Redesigning a minibinder for an Arachnia TY-Chap protein

The target is a TY-Chap N-terminal domain-containing protein from Arachnia.

Target sequence: MMWDEFEKRLFSTVMAFPSHTILIVGVPDQAGKAGTPFVQFGGIYAFGHNTTMTAELSMLNAGNQRVVFTDAQQAEFRELGFAPDEDGFTWKQELPWPTPSVIIRNVVRACVIRLRDIGGVDSPKRLVYKAWSYPDYRDEIPEEERSVGTDELDLPTLGLQREHT

Starting binder sequence: SIKPGYQAVRISKNDKKKLETLRDFLQDVAKDEDGEYTPPDVEIYDVSESMIEVEVPEELAEELLERLNQ

Predicted starting complex, target first:
């Protein structure tokens, strides 16, 4: 898989993102877990509320080494809709759900810049993912429609290996 | 304006069932065959605080509308 194909697969994954789901895409650590650098998505389908999703860019490179984005890199990430998180752990963007296609293109472009250009990941074949969903306990959703959560979620559209367990 | 060969479908952001139907449709129309990935040929536009517009090829629009109206 080349970076152009990764971009298409991530675009489609975000476009159809499952509710109550966390996705982490990163370079495997020594245990084979999705490590640093990483990008992350969190989706909440809140019944009766505005539905939102977040996209996050790690501020850690390989070996959990803190990265300092250059002024040019920061300007590009802001143009793509990202801003530094108050806690200083990530740069993030809140996404409307459903996410308009133009916003998805900006998000996946930023993920490629973060992983390939800043993170030194020379091939998306080096990436693994972890995904899971958490249960929906809200009473206003009929029981048969409530998510019960899963510890490990398959996202085959990504075309990536799932992290080792 | 709509691209030639495409049809626009509007969906309320408050209609959770139709939004889930859209998500399932997007997964169904993507192709991953023989090591070649074809993303869904679909564009999503934000038309207001309460509405999205989905541009789909005309040949898929009847299917999407049928699923949304079930």
């Amino acid at each position: 898989m080349m970076w152009d194909e990764f971009e298409k697969r991530l675009f489609s994954t975000v476009m159809a993102f499952p509710s109550h789901t966390i996705l982490i895409v990163g370079v495997p650590d020594q245990a084979g877990k999705a490590g640093t650098p990483f990008v992350q998505f969190g989706g909440i389908y809140a019944f009766g509320h505005n539905t939102t999703m977040t996209a996050e860019l790690s501020m850690l490179n390989a070996g959990n080494q803190r990265v300092v984005f250059t002024d040019a890199q920061q300007a590009e990430f802001r143009e793509l809709g990202f801003a530094p998180d108050e806690d200083g752990f990530t740069w993030k963007q809140e996404l409307p759900w459903p996410t308009p296609s133009v916003i998805i293109r900006n998000v996946v472009r930023a993920c490629v810049i973060r992983l390939r250009d800043i993170g030194g990941v020379d091939s998306p074949k080096r990436l693994v993912y972890k995904a899971w969903s958490y249960p929906d306990y809200r009473d206003e959703i009929p029981e048969e429609e409530r998510s019960v959560g899963t510890d490990e979620l398959d996202l085959p559209t990504l075309g990536l290996q799932r992290e080792h367990t | 304006s709509i691209k030639p060969g495409y049809q626009a479908v509007r969906i309320s952001k408050n209609d959770k069932k139709k939004l889930e139907t859209l998500r399932d449709f997007l997964q169904d129309v993507a192709k991953d065959e023989d090591g070649e990935y074809t993303p869904p040929d679909v564009e999503i536009y934000d038309v207001s605080e309460s509405m999205i517009e989905v541009e789909v090829p005309e040949e898929l629009a009847e299917e999407l509308l049928e699923r949304l109206n079930q």

Every structure and effect described here comes from computer prediction rather than measurement.

Problem: What does R23Y, in the binder's first helix, do?

Solution: Predicted binding is far weaker. The arginine lies against target W97, and tyrosine keeps that contact while adding target P98. These contacts do not explain the drop, and the starting design remains the parent sequence.

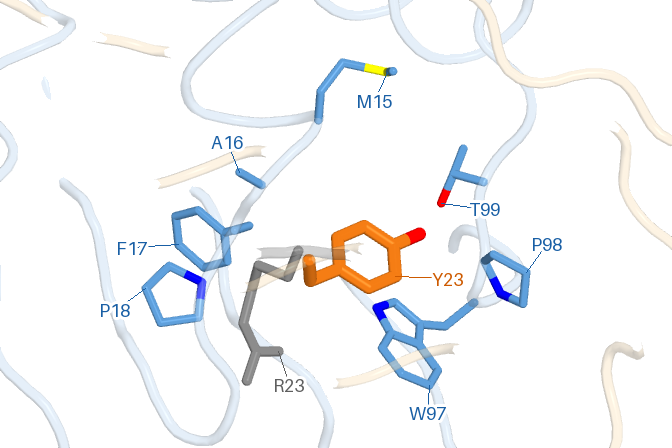
R23Y near target W97 and P98, with the old side chain gray, the new one orange and target residues blue. Throughout, dashed lines are the polar contacts of just the one model drawn; the discussion ignores those that don't recur across predictions.

Problem: How does R23A+I44Q, spanning the first helix and second strand, fare?

Solution: It ranks far worse, and the binder cannot be placed reliably. In the parent sequence, R23 touches target W97, while I44 nestles against target M15 and P100 and makes a backbone-to-backbone hydrogen bond with target S101. Trimming one side chain or making the other polar could be responsible.

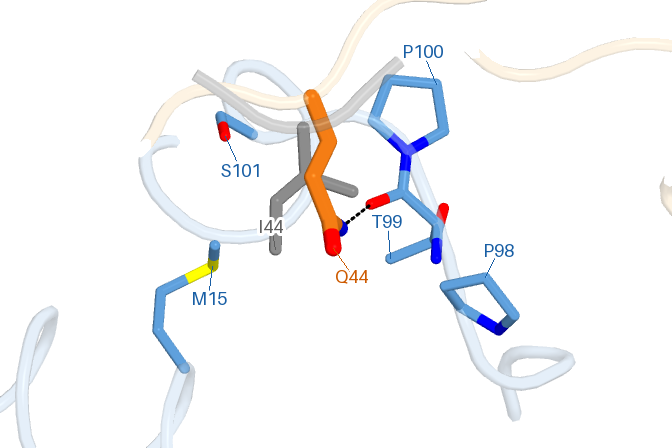
I44Q beside target M15, P100 and S101.

Problem: What happens with I44N alone?

Solution: Predicted affinity decreases sharply. Asparagine preserves the contacts with target P100 and S101 and adds a hydrogen bond to the target's T99 backbone, but loses target M15. An extra hydrogen bond apparently cannot make up for nonpolar packing against that methionine.

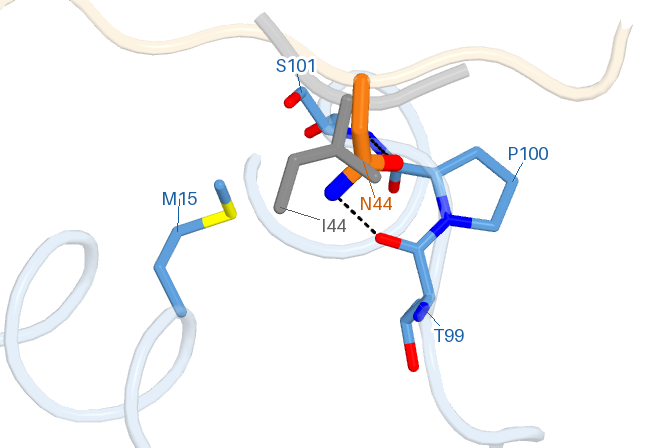
I44N among target M15, T99, P100 and S101.

Problem: Does lengthening an acidic loop residue with D32E matter?

Solution: The mutant ranks about the same. Either acid forms a salt bridge with target R9, suggesting that the pairing tolerates both lengths. The binder shifts and its D46 leaves target P100. The replacement is not kept.

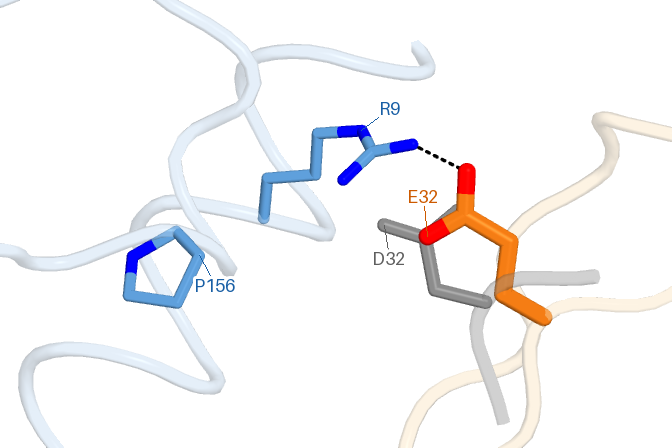
D32E with target R9 and P156.

Problem: What comes of E43R+I44V, two neighbors on the second strand?

Solution: Predicted affinity is much lower, with no dependable model of the complex. Binder E43 normally forms a salt bridge with target R105 and a hydrogen bond with target S101. Arginine may repel R105, and the shorter valine may fit less snugly against target M15, but the effects cannot be separated.

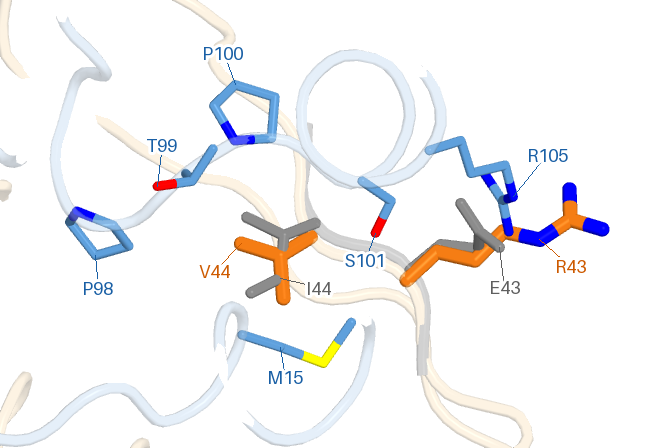
E43R+I44V laid onto the parent's pose, near target M15, P100, S101 and R105.

Problem: How about K16P+P40E, in the first helix and the loop before the second strand?

Solution: Predicted binding is stronger, and this mutant becomes the parent sequence. Binder P40 only grazes target S12, whereas glutamate rests against target K8 and F11. Binder K16 brushes target Y45, A46, G48 and H49, while proline has no lasting partner. The pose shifts, and binder E43 trades its hydrogen bond to target S101 for simple packing. Glutamate's reach and negative charge plausibly suit a site with a lysine, though either replacement could supply the gain.

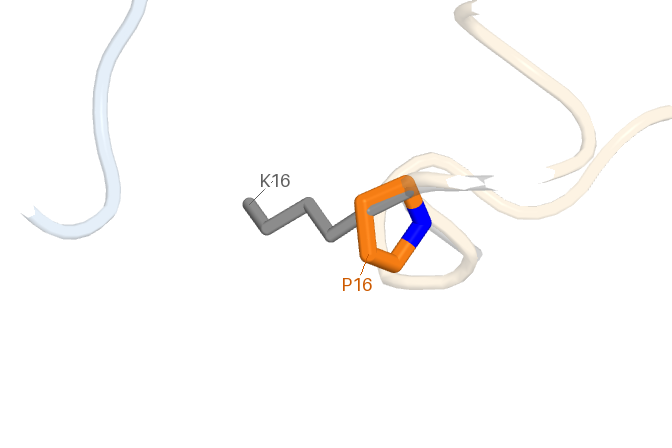
K16P with the old binder laid onto the new pose and no target residue close enough to draw.

Problem: What is the effect of L26W+E33H, in the first helix and the following loop?

Solution: It ranks far worse than the new parent sequence. Binder L26 now sits against target A16 and W97, and tryptophan keeps only A16. Binder R23 gains target Y45, but contacts with target T157 and S101 are lost elsewhere. Position 33 has no steady partner in either design, so excess bulk at 26 is the likelier, though unproven, cause.

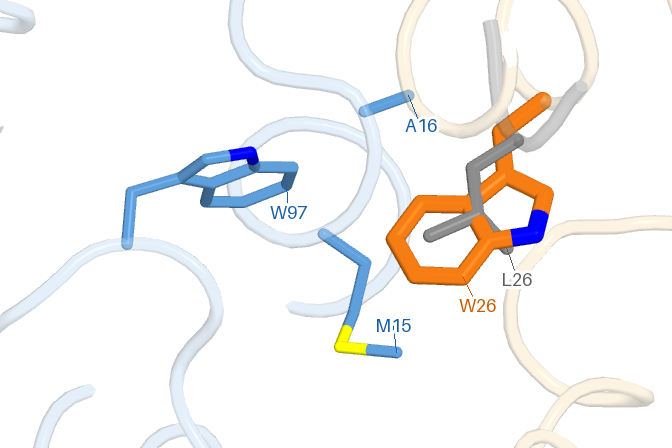
L26W beside target M15, A16 and W97.

Problem: What does removing a methyl group from the first helix with A30G do?

Solution: Predicted affinity decreases. The backbone hydrogen bond to target T157 survives, and binder E40 even gains one to target S12. The contacts offer no explanation, but glycine's flexibility may destabilize the helix.

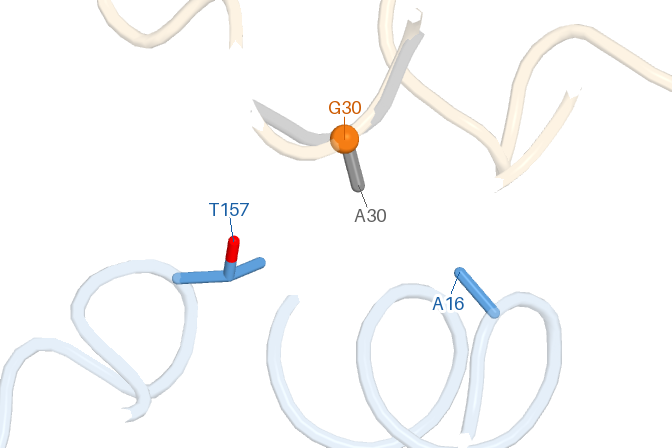
A30G near target A16 and T157.

Problem: Where does the helix and loop pair Q27S+P39K rank?

Solution: It ranks far worse, and its placement on the target is uncertain. In the parent sequence, Q27 meets target A16, and P39 lies against target S12 and M15. Serine may be too short, or lysine's charge may be unwelcome beside the methionine.

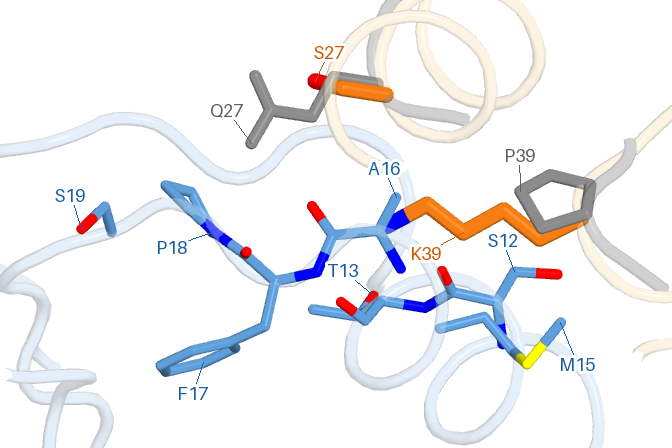
Q27S+P39K laid onto the parent's pose, near target S12, M15 and A16.

Problem: What follows from L19E+E40K, which adds a charge to the helix and reverses one in the loop?

Solution: Predicted binding is much weaker. Binder position 19 still touches target P98, now setting an acid against a nonpolar ring. Lysine at 40 keeps target F11 and gains a backbone hydrogen bond to target S12, but loses target K8, perhaps through repulsion. The bond to target T157 also goes, and new contacts with target A16, P18 and P98 do not compensate. Either replacement could be at fault.

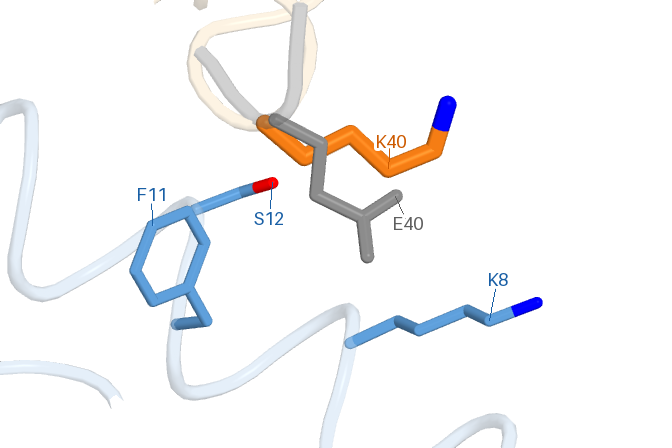
E40K with target K8, F11 and S12.

Problem: How does the binder respond to L26R+D46E, in the helix and second strand?

Solution: Predicted affinity decreases steeply, and no trustworthy pose emerges. Arginine would bring a charge to the nonpolar patch that leucine covers at target A16 and W97. That seems more disruptive than lengthening the acid beside target P100, although neither is tested alone.

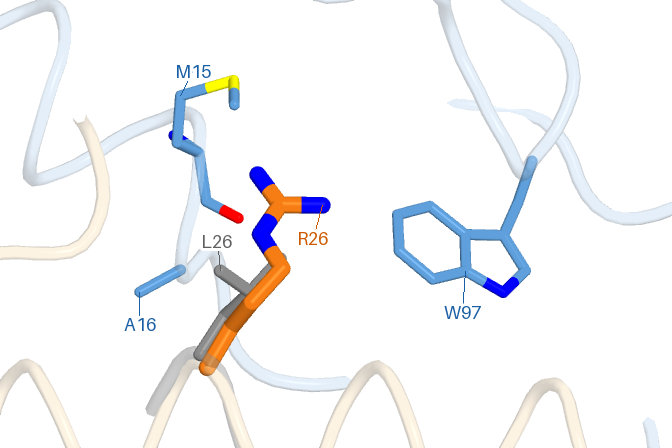
L26R near target M15, A16 and W97.

Problem: What do two tryptophans, L26W+E43W, do?

Solution: This mutant ranks far worse and cannot be positioned with confidence. It removes the acid that pairs with target R105 and may crowd target A16 and W97. Both mutants containing L26W fare badly, which casts suspicion on that replacement without isolating it.

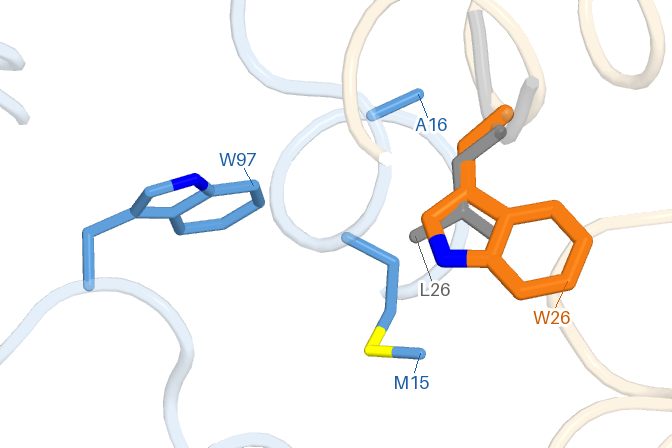
L26W from this pair, with target M15, A16 and W97.

Problem: What about E43H as the only replacement on the strand?

Solution: Predicted affinity is essentially unchanged, and the parent sequence stays. Histidine only skims target S101 and gives up the salt bridge to target R105, but binder E40 takes over that pairing. The arginine seems able to accept an acid from either position.

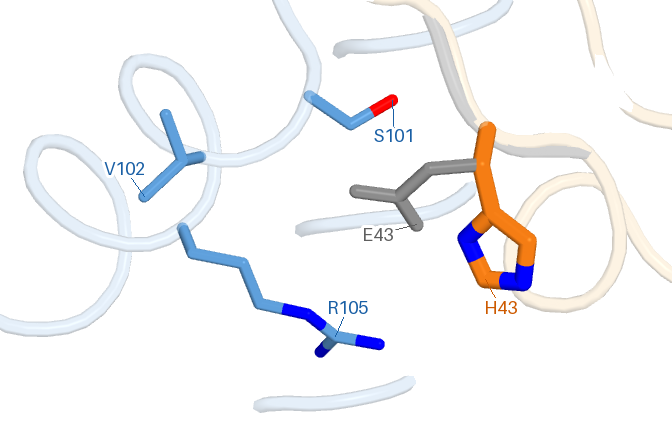
E43H beside target S101, V102 and R105.

Problem: How do two aromatic rings on the first helix, L22F+A30F, fare?

Solution: They make predicted binding far weaker. Binder F30 reaches target S12 and M15 but forfeits the backbone hydrogen bond to target T157, and target F11 switches from binder E40 to P39. Position 22 has no consistent target contact before or after. Either large ring could disturb how the helix and loop fit together.

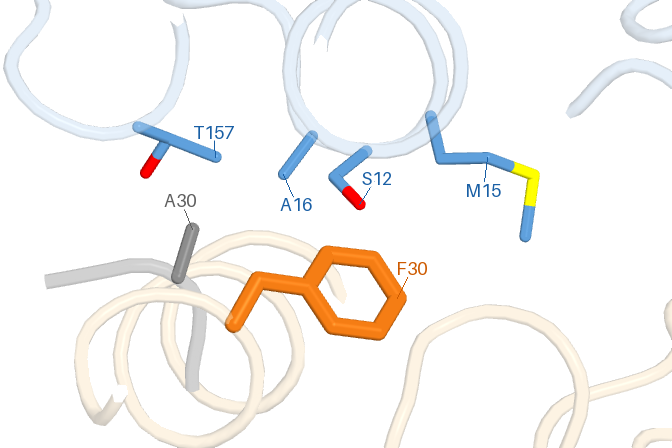
A30F among target S12, M15, A16 and T157.

Problem: Does the single helix replacement L22K make a difference?

Solution: Predicted affinity is lower. Neither leucine nor lysine steadily touches the target, yet binder E43 loses its contact with target S101. The effect is probably indirect, with leucine perhaps supporting the binder's own hydrophobic packing.

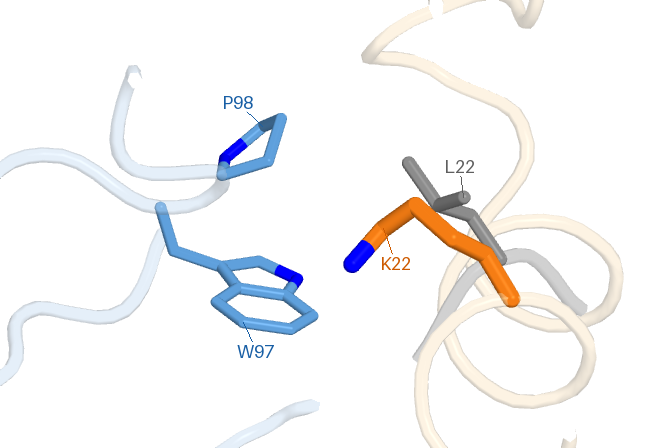
L22K near target W97 and P98.

Problem: What happens when the loop receives P39L?

Solution: Predicted affinity increases, making this the parent sequence. Proline touches target S12 and M15, while leucine touches only S12, so the benefit seems to lie elsewhere. Binder L22 gains target P98 and binder R23 forms a hydrogen bond to the target's F17 backbone, although binder E43 leaves target S101. Removing the rigid proline may let the helix settle more closely.

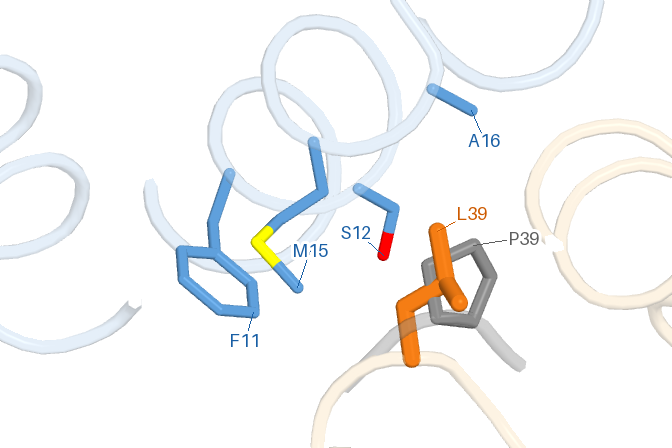
P39L with target F11, S12, M15 and A16.

Problem: How does L22I+I44R, in the helix and second strand, compare?

Solution: It ranks far worse, leaving the bound arrangement unresolved. Binder L22 now lies against target W97 and P98, where isoleucine changes the shape. Arginine at 44 would put a long, charged side chain against target M15 and P100. The I44N result makes this the main suspect, though L22I may contribute.

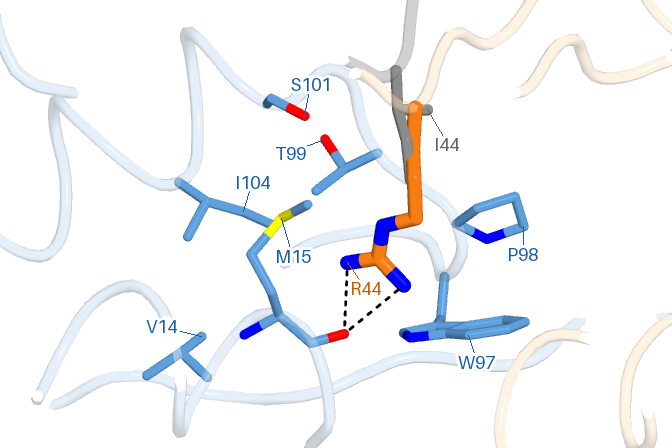
I44R near target M15, W97, S101 and I104.

Problem: What is the effect of Q27L on the first helix?

Solution: Predicted binding is weaker. Both side chains touch target A16, but only glutamine can hydrogen bond to its backbone. Binder R23 also loses its bond to the target's F17 backbone, suggesting that this stretch of the target prefers polar partners.

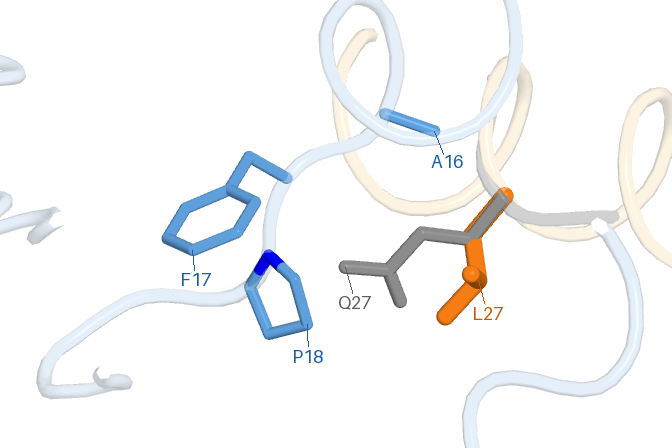
Q27L beside target A16, F17 and P18.

The best design overall carries K16P+P39L+P40E. It ranks far better than the start, and its interface is predicted with confidence.

Final binder sequence: SIKPGYQAVRISKNDPKKLETLRDFLQDVAKDEDGEYTLEDVEIYDVSESMIEVEVPEELAEELLERLNQ

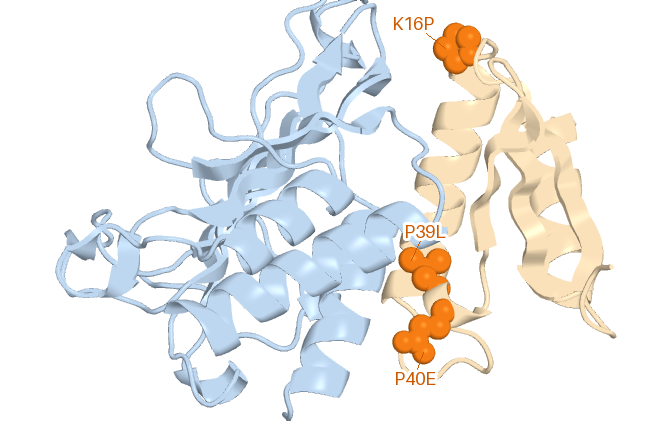
The final complex, with the target pale blue, the binder pale orange and the side chains of K16P+P39L+P40E as orange spheres.

The predictions favor a nonpolar center on the binder. Isoleucine at 44 covers target M15 and P100 while its backbone pairs with target S101. Leucines at 19, 22 and 26 together cover target P98, W97 and A16, supported by binder V42 on target M15 and binder I52 on target P98.

Around that center, they favor arginine at binder position 23 and glutamine at 27, which hydrogen bond to the target backbone at F17 and A16, along with alanine at 30. The preferred loop has leucine at 39 beside target S12 and glutamate at 40 beside target K8 and F11, though that glutamate arrives together with K16P. An acid within reach of target R105, from binder position 43 or 40, also appears useful.

The predictions disfavor a polar side chain at binder position 44, tyrosine at 23, leucine at 27, glycine at 30 and lysine at 22. On the less certain evidence of paired replacements, they also discourage charge at 19, bulk or charge at 26, and lysine at 39 or 40.